# Mutational analysis of a minibinder for ClpS

A protein surface that mixes hydrophobic and charged side chains sets a binder two competing tasks: to cover the hydrocarbon, and to do so without stranding charges away from water. The largely helical site considered here, on the ATP-dependent Clp protease adapter protein ClpS from Alphaproteobacteria, was of this kind.

The target sequence was: MRRINTIMQGKTNGGNGPESGTVVVTRTQPKTRKPSLYRVLLLNDDYTPMEFVVHVLQRFFQKNLDDATRIMLHVHNHGVGECGVFTYEVAETKVSQVMDFARQNQHPLQCVMEKK

The starting minibinder, 80 residues long, was: SESEEETIEEYQEFLKYLRKNAKKESEEGIELVEKIIEVIKEKAKKTKNKKFRKKLIKIINQFEKLLKKLKKRVAKRKAQ

In silico complex, binder last:
Amino acid sequence: MRRINTIMQGKTNGGNGPESGTVVVTRTQPKTRKPSLYRVLLLNDDYTPMEFVVHVLQRFFQKNLDDATRIMLHVHNHGVGECGVFTYEVAETKVSQVMDFARQNQHPLQCVMEKK
Amino acid sequence: SESEEETIEEYQEFLKYLRKNAKKESEEGIELVEKIIEVIKEKAKKTKNKKFRKKLIKIINQFEKLLKKLKKRVAKRKAQ
């Protein structure tokens, strides 16, 4: 369903009295809440190659090489590392994409999400 | 700066990781190291902080020395 028009035109200007019934307002459903955010995390393991982890970070999380390498090392050193922060549906998609890609390439890499 | 110090520490940790895991390195891993060396060289070229630049150059030399060893190891495995 497509949203049509903003409501920013629903107010009369202070220079003249309001004109009753002359404004046609088309409303989309107003945005009433900020969605909860989720961290997407990679877990360390002893078998997934470093270059695969870096590739995952670049492909699915849009990290440049330096940032992807830094996150990979953080995962190695601390057991877990944050790849990004997203709304629930996007985070779930990212986790699924990474898990599928890792298994297609026969790597045990684990990707999870947690509420921020 | 704290950010520059963290950068140096992170590259040192990568060197440590590579030295420890050298037996597992592949041609793809070597390519990654080559790309990282180029990123470090660009940082060294751009920075105006002489102390930071000196540390980056030292790290570049360490990476290049390690890269030569990795390439020799991979080449021996392929030559049989």

All structures and binding changes described below were computational predictions, not experimental observations.

On the target, Met50, Val54, Leu65, Met72 and Leu73 supplied hydrophobic surface, Glu51, Asp66 and Asp67 negative charge, and Arg70 positive charge. The binder presented its first two helices and their connecting loop. Each step mutated the best binder so far, termed the parent sequence, and was compared with it.

## Step 1: Met14 and Asp43

The variant with methionine in place of Phe14 and aspartate in place of Lys43 was predicted to bind far less tightly than the parent sequence. No reliable complex emerged. Phe14, in the first helix, had rested against target Met50, Thr69 and Leu73, while Lys43, in the second, had formed a salt bridge with target Asp66. Either losing the ring or setting acid against acid could have been responsible.

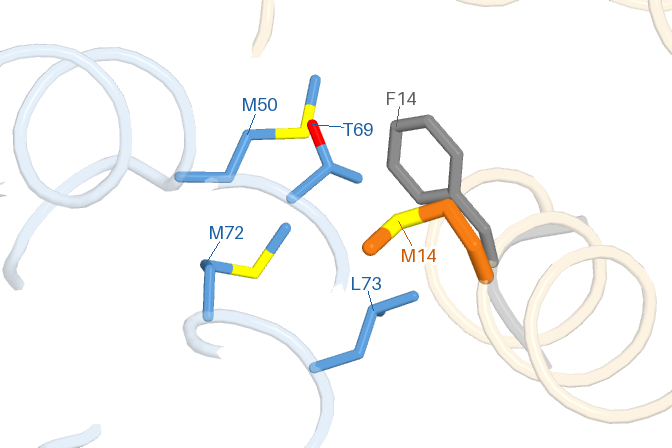
Methionine (new, orange) in place of Phe14 (old, gray), laid onto the earlier pose beside target Met50, Thr69, Met72 and Leu73 (blue). Dashes in these pictures mark polar contacts in a single prediction; the description keeps to bonds found in a majority of the models.

## Step 2: Gln10 and Thr17

According to the model, glutamine in place of Glu10 and threonine in place of Tyr17 probably impaired recognition severely. Both first-helix positions still touched the target. Gln10 kept the contact with target Arg70, but Thr17 reached only target Met50, whereas tyrosine had also covered Leu73 and His76. Binder Leu18 lost Met50 too. The shorter side chain at 17 seemed the likelier cause.

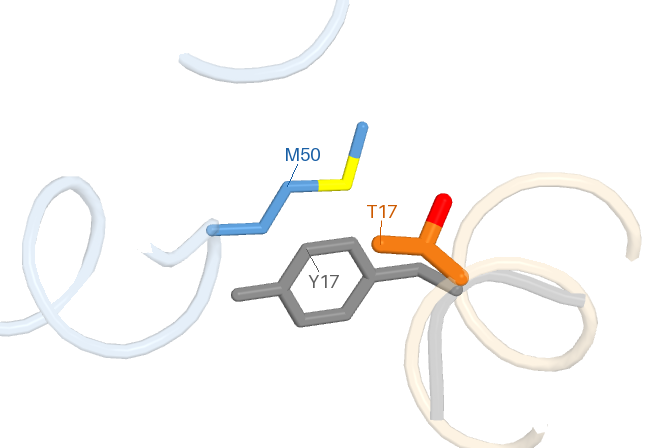
Threonine in place of Tyr17 near target Met50, with the old binder laid onto the new pose.

## Step 3: Phe24, Ala33 and Leu36

Introducing phenylalanine in place of Lys24, alanine in place of Val33 and leucine in place of Ile36 sharply weakened predicted binding. The variant could not be placed with confidence. Only Ile36, in the second helix, had made steady contacts, with target Leu65 and Thr69. Leucine's different branching may have fitted poorly, although the other mutations could have disturbed the binder's fold.

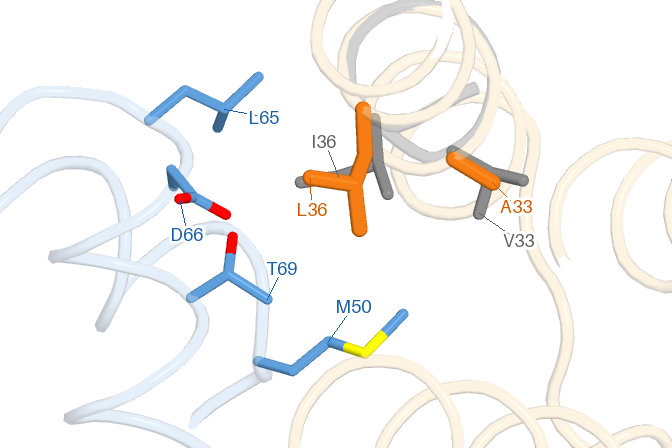
Leucine in place of Ile36 and alanine in place of Val33, with target Met50, Leu65, Asp66 and Thr69.

## Step 4: Asp13, Gly18 and Tyr25

With aspartate in place of Glu13, glycine in place of Leu18 and tyrosine in place of Glu25, modelled binding deteriorated greatly. No dependable pose remained. Glu13 had only grazed target Leu73 and Asn77, and loop residue Glu25 target Met50, but Leu18 had packed against that methionine. Glycine removed this side chain and tends to destabilize helices, making it the leading suspect.

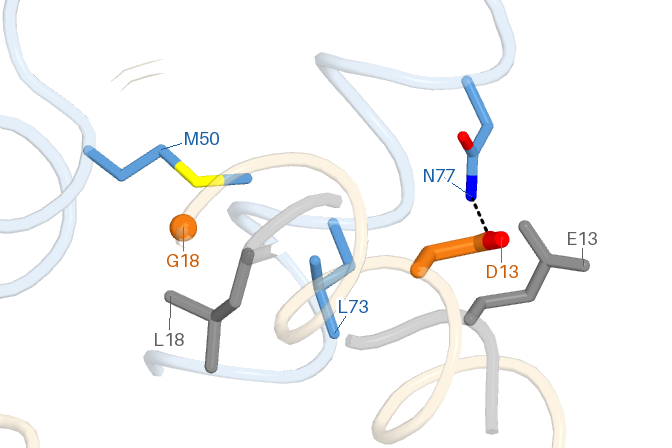
Aspartate in place of Glu13 and glycine in place of Leu18, with target Met50, Leu73 and Asn77.

## Step 5: Glu18 and Arg29

Glutamate in place of Leu18 and arginine in place of Gly29 made computed binding much worse. The model found no convincing arrangement. Leu18 had covered target Met50, and Gly29, in the second helix, had lightly touched target Met50 and Glu51. A charge beside the methionine was probably unfavorable, and arginine may have lacked room.

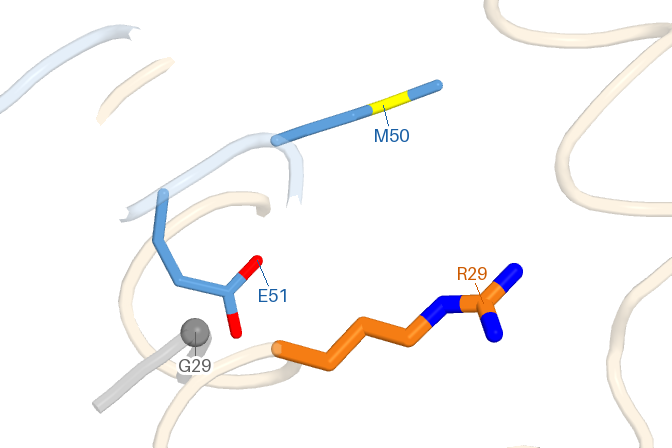
Arginine in place of Gly29, with target Met50 and Glu51.

## Step 6: Val18 and Met32

Between the parent sequence and a variant with valine in place of Leu18 and methionine in place of Leu32, the better predicted binder was the parent, by far. The variant's position was unresolved. Both leucines had contacted target Met50, and Leu32, in the second helix, also Glu51 and Val54. Since both replacements were hydrophobic, shape apparently mattered as well.

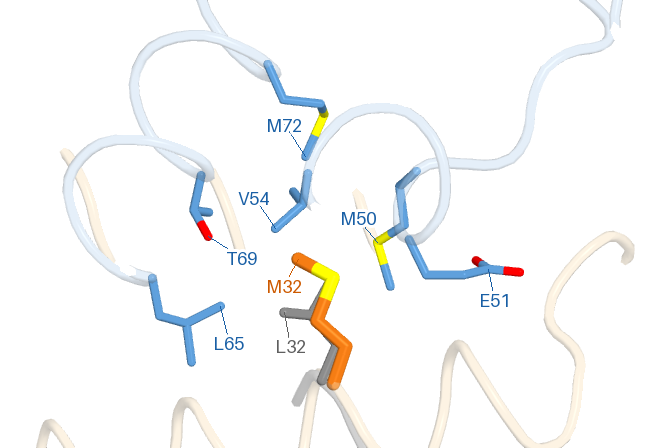
Methionine in place of Leu32, with target Met50, Glu51, Val54, Leu65, Thr69 and Met72.

## Step 7: Gly28, Ile33 and Leu57

The variant with glycine in place of Glu28, isoleucine in place of Val33 and leucine in place of Ile57 was predicted to bind far more tightly, and became the parent sequence. Glu28, in the second helix, had pressed its negative charge close to target Glu51, which glycine merely brushed. Positions 33 and 57 made no steady target contact before or after, while binder Tyr17 gained target Met72. Relief of repulsion was a plausible explanation, though no mutation was tested alone.

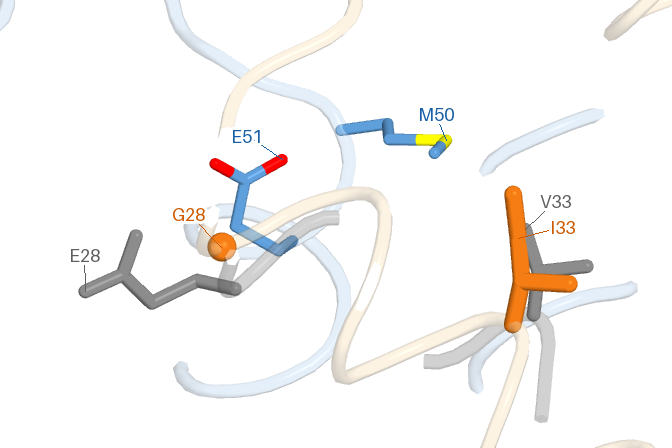
Glycine in place of Glu28 and isoleucine in place of Val33, with target Met50 and Glu51.

## Step 8: Gln25 and Val36

In the model, glutamine in place of Glu25 and valine in place of Ile36 probably enhanced recognition, and both were carried forward. Gln25 settled against target Met50, which glutamate had scarcely reached. Val36 kept isoleucine's contact with target Leu65, although binder Tyr17 lost target Met72. A neutral amide may have been easier than a carboxylate to hold beside methionine.

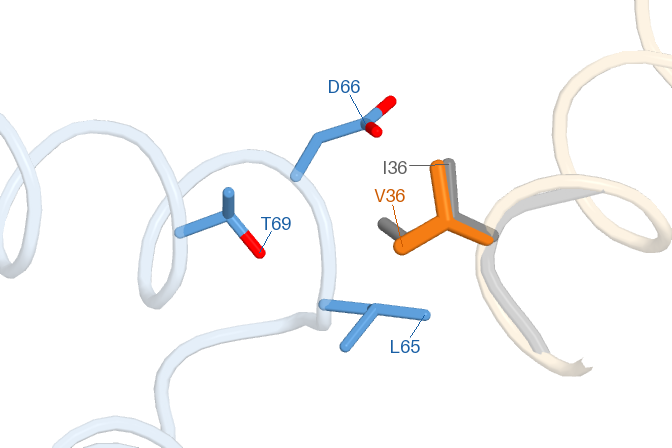
Valine in place of Ile36, with target Leu65, Asp66 and Thr69.

## Step 9: Asn17, Asp21 and Arg43

Placed in the parent sequence, asparagine in place of Tyr17, aspartate in place of Asn21 and arginine in place of Lys43 drastically impaired predicted binding. No trustworthy complex formed. Tyr17 had spanned target Met50, Leu73 and His76, Asn21 had skimmed His76, and Lys43 had paired with Asp66. Because arginine preserved the charge, loss of the aromatic ring was the stronger suspect, as in step 2.

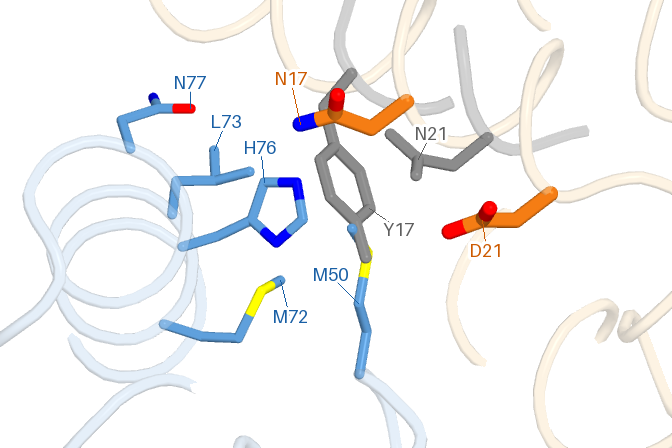
Asparagine in place of Tyr17 and aspartate in place of Asn21, with target Met50, Met72, Leu73, His76 and Asn77.

## Step 10: Arg18 and Asn26

Modelled binding after arginine in place of Leu18 and asparagine in place of Ser26 deteriorated steeply. The pose became uncertain. Leu18's packing on target Met50 and the hydrogen bond from loop residue Ser26 to target Glu51 were both at stake. Glycine, glutamate, valine and now arginine at 18 had each accompanied a large loss, suggesting a need for leucine's size and hydrophobicity.

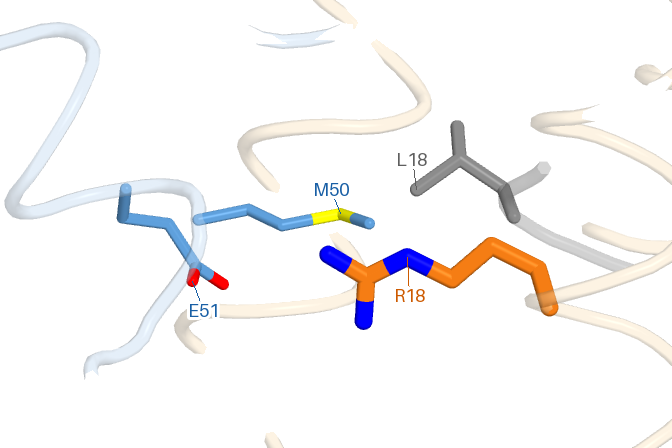
Arginine in place of Leu18, with target Met50 and Glu51.

## Step 11: Val10 and Trp32

Valine in place of Glu10 and tryptophan in place of Leu32 considerably worsened computed binding. Yet Val10 added target Thr69 to Arg70, and Trp32 added target Leu65 to Met50, Glu51 and Val54. These contacts did not explain the loss. Together with step 6, the result hinted that position 32 fitted leucine specifically.

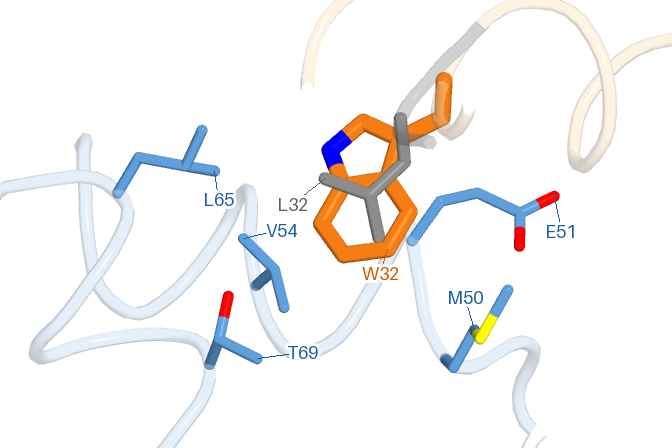
Tryptophan in place of Leu32, with target Met50, Glu51, Val54, Leu65 and Thr69.

## Step 12: Arg10 and Asp21

Given arginine in place of Glu10 and aspartate in place of Asn21, neither variant nor parent was clearly the better predicted binder, so the parent stayed. Arg10 still met target Arg70 and added a salt bridge to Asp66, while Asp21 lost the faint contact with target His76. Binder Glu13 gained a hydrogen bond to target Asn77, but binder Tyr11 and Gln25 stopped packing on Asp66 and Met50, respectively. Gains and losses may have cancelled.

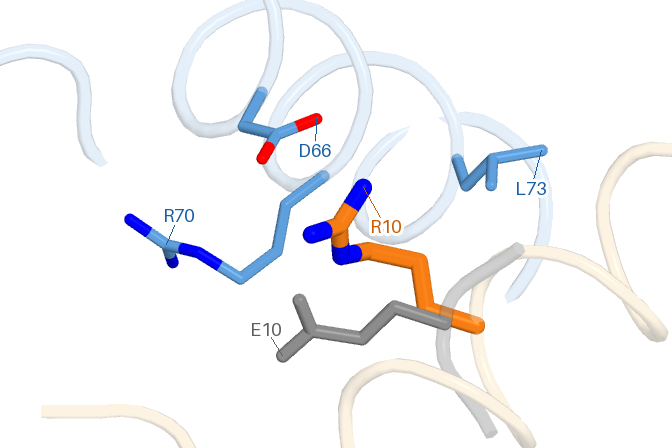
Arginine in place of Glu10, with target Asp66, Arg70 and Leu73.

## Step 13: Leu10 and Leu63

With leucine in place of Glu10 and leucine in place of Phe63, the variant was expected to bind more tightly, and it became the parent sequence. Leu10 lay across target Asp66, Thr69 and Arg70, where glutamate had reached only Arg70. Binder Ser26 lost its hydrogen bond to target Glu51. Leucine may have suited the hydrocarbon portions of those polar side chains, although third-helix position 63, with no steady target contact, could have contributed through the fold.

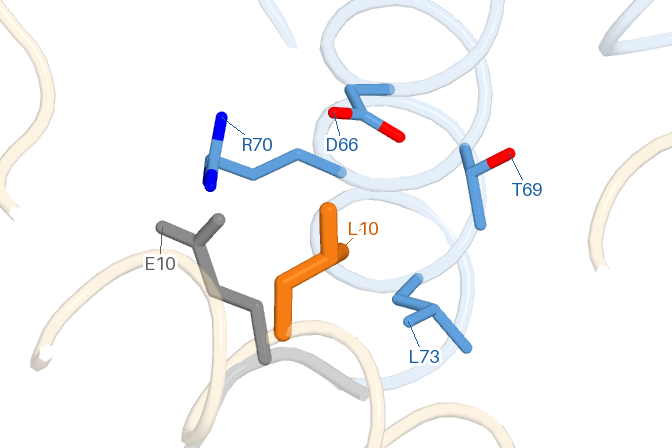
Leucine in place of Glu10, with target Asp66, Thr69, Arg70 and Leu73.

## Step 14: Asp2, Trp13 and Phe25

By the model's account, aspartate in place of Glu2, tryptophan in place of Glu13 and phenylalanine in place of Gln25 probably impaired recognition. Asp2 lost glutamate's salt bridge to target Arg70. Trp13 packed on target Leu73, His74 and Asn77, and Phe25 kept Met50. Elsewhere, binder Tyr17 regained target Met72 and Ser26 its hydrogen bond, but binder Phe14 lost target Met50 and Met72, and Ile33 lost Met50. The new rings may have shifted the central packing.

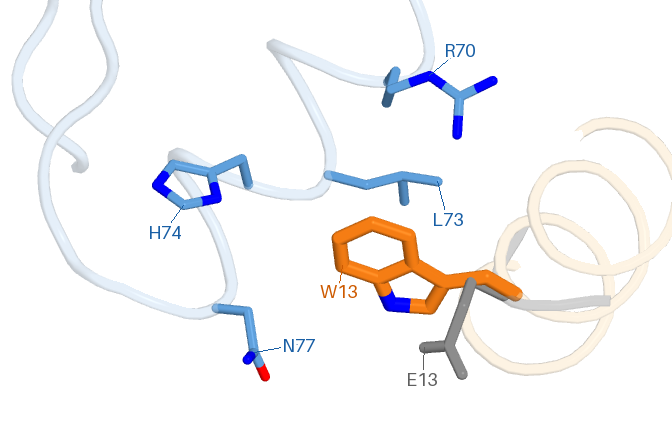
Tryptophan in place of Glu13, with target Arg70, Leu73, His74 and Asn77.

## Step 15: Tyr6, Phe13 and Leu35

Substituting tyrosine in place of Glu6, phenylalanine in place of Glu13 and leucine in place of Lys35 greatly reduced predicted binding. All three positions had been marginal contacts. Now Tyr6 hydrogen-bonded to target His74, Phe13 met His76 and Asn77, and Leu35 met Leu65. Despite further gains elsewhere, binder Leu10 lost target Asp66 and Thr69, and Tyr11 no longer packed on Asp66. Peripheral bulk may again have displaced the first helix.

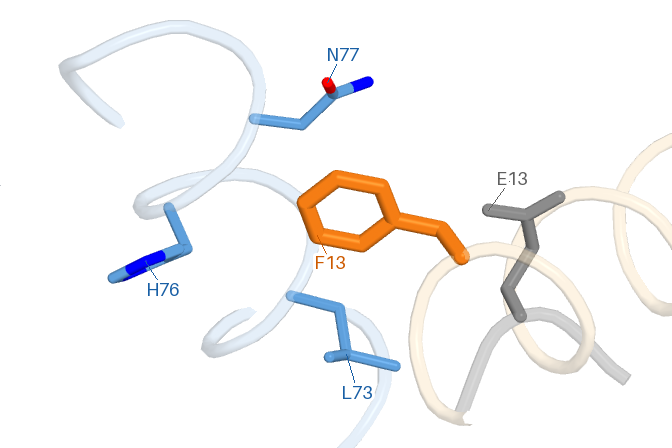
Phenylalanine in place of Glu13, with target Leu73, His76 and Asn77.

## Step 16: Arg2 and Gln23

After arginine in place of Glu2 and glutamine in place of Lys23, modelled binding remained comparable, and the parent was retained. Glu2, near the binder's amino terminus, had paired with target Arg70 while lying close to Asp66 and Asp67. Arg2 made no steady contact, nor did either residue at 23. Attraction and repulsion had perhaps been balanced.

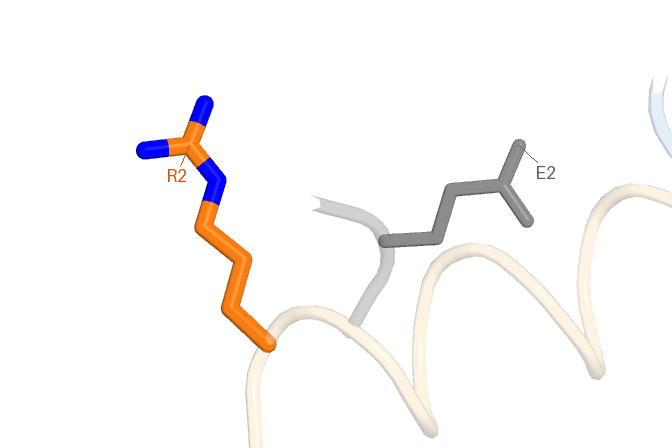
Arginine in place of Glu2, with the old binder laid onto the new pose and no target residue close enough to draw.

## Step 17: Asp6, Val14 and Phe35

Aspartate in place of Glu6, valine in place of Phe14 and phenylalanine in place of Lys35 left computed binding much worse. No credible pose was obtained. Glu6 and Lys35 had only skirted target Arg70 and Leu65, whereas Phe14 had contacted Met50, Thr69, Met72 and Leu73. As in step 1, removing this ring was a likely cause.

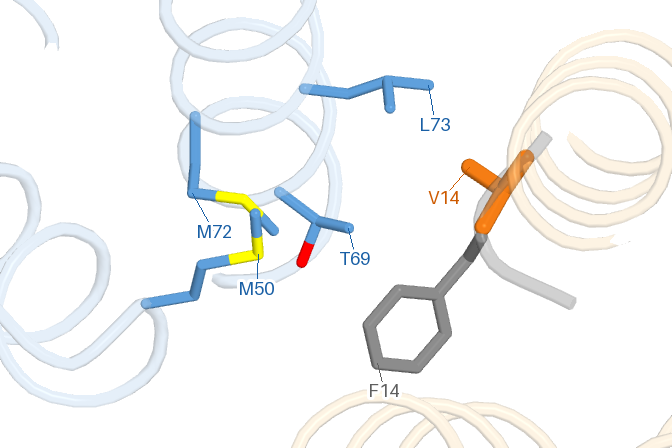
Valine in place of Phe14, with target Met50, Thr69, Met72 and Leu73.

## The resulting design

The best design overall came from step 13 and combined Leu10, Gln25, Gly28, Ile33, Val36, Leu57 and Leu63. It was predicted to bind far better than the starting sequence, with a confidently modelled interface.

Its sequence was: SESEEETIELYQEFLKYLRKNAKKQSEGGIELIEKVIEVIKEKAKKTKNKKFRKKLLKIINQLEKLLKKLKKRVAKRKAQ

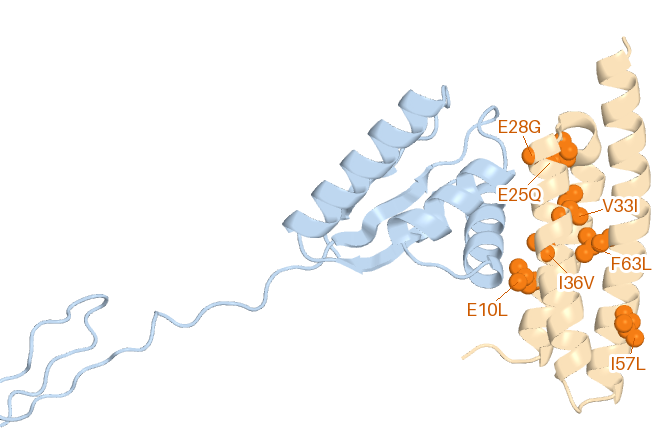
The final complex, with the target pale blue, the binder pale orange and side chains differing from the start as orange spheres.

## What the target asked of a binder

Because mutations always came in groups, preferences at single positions remained inferences. The predictions favored a closely fitted hydrophobic cover over target Met50 and Leu73: aromatic rings at binder positions 14 and 17, and leucines at 18 and 32. Binder Ile33 and neutral Gln25 added contact with Met50, and Val36 and Val39 covered target Leu65.

Around target Asp66, the favored design placed leucine at 10, a hydrogen-bonding tyrosine at 11 and a positive lysine at 43. Beside target Glu51, it had glycines at 28 and 29, the latter hydrogen-bonding through its backbone. Binder positions 2, 21 and 23 appeared tolerant.

The predictions argued against an acid facing target Glu51 or Asp66, against shrinking or charging the central hydrophobic residues, and against bulky rings at binder positions 13, 32 and 35. Additional contacts alone did not ensure better predicted binding.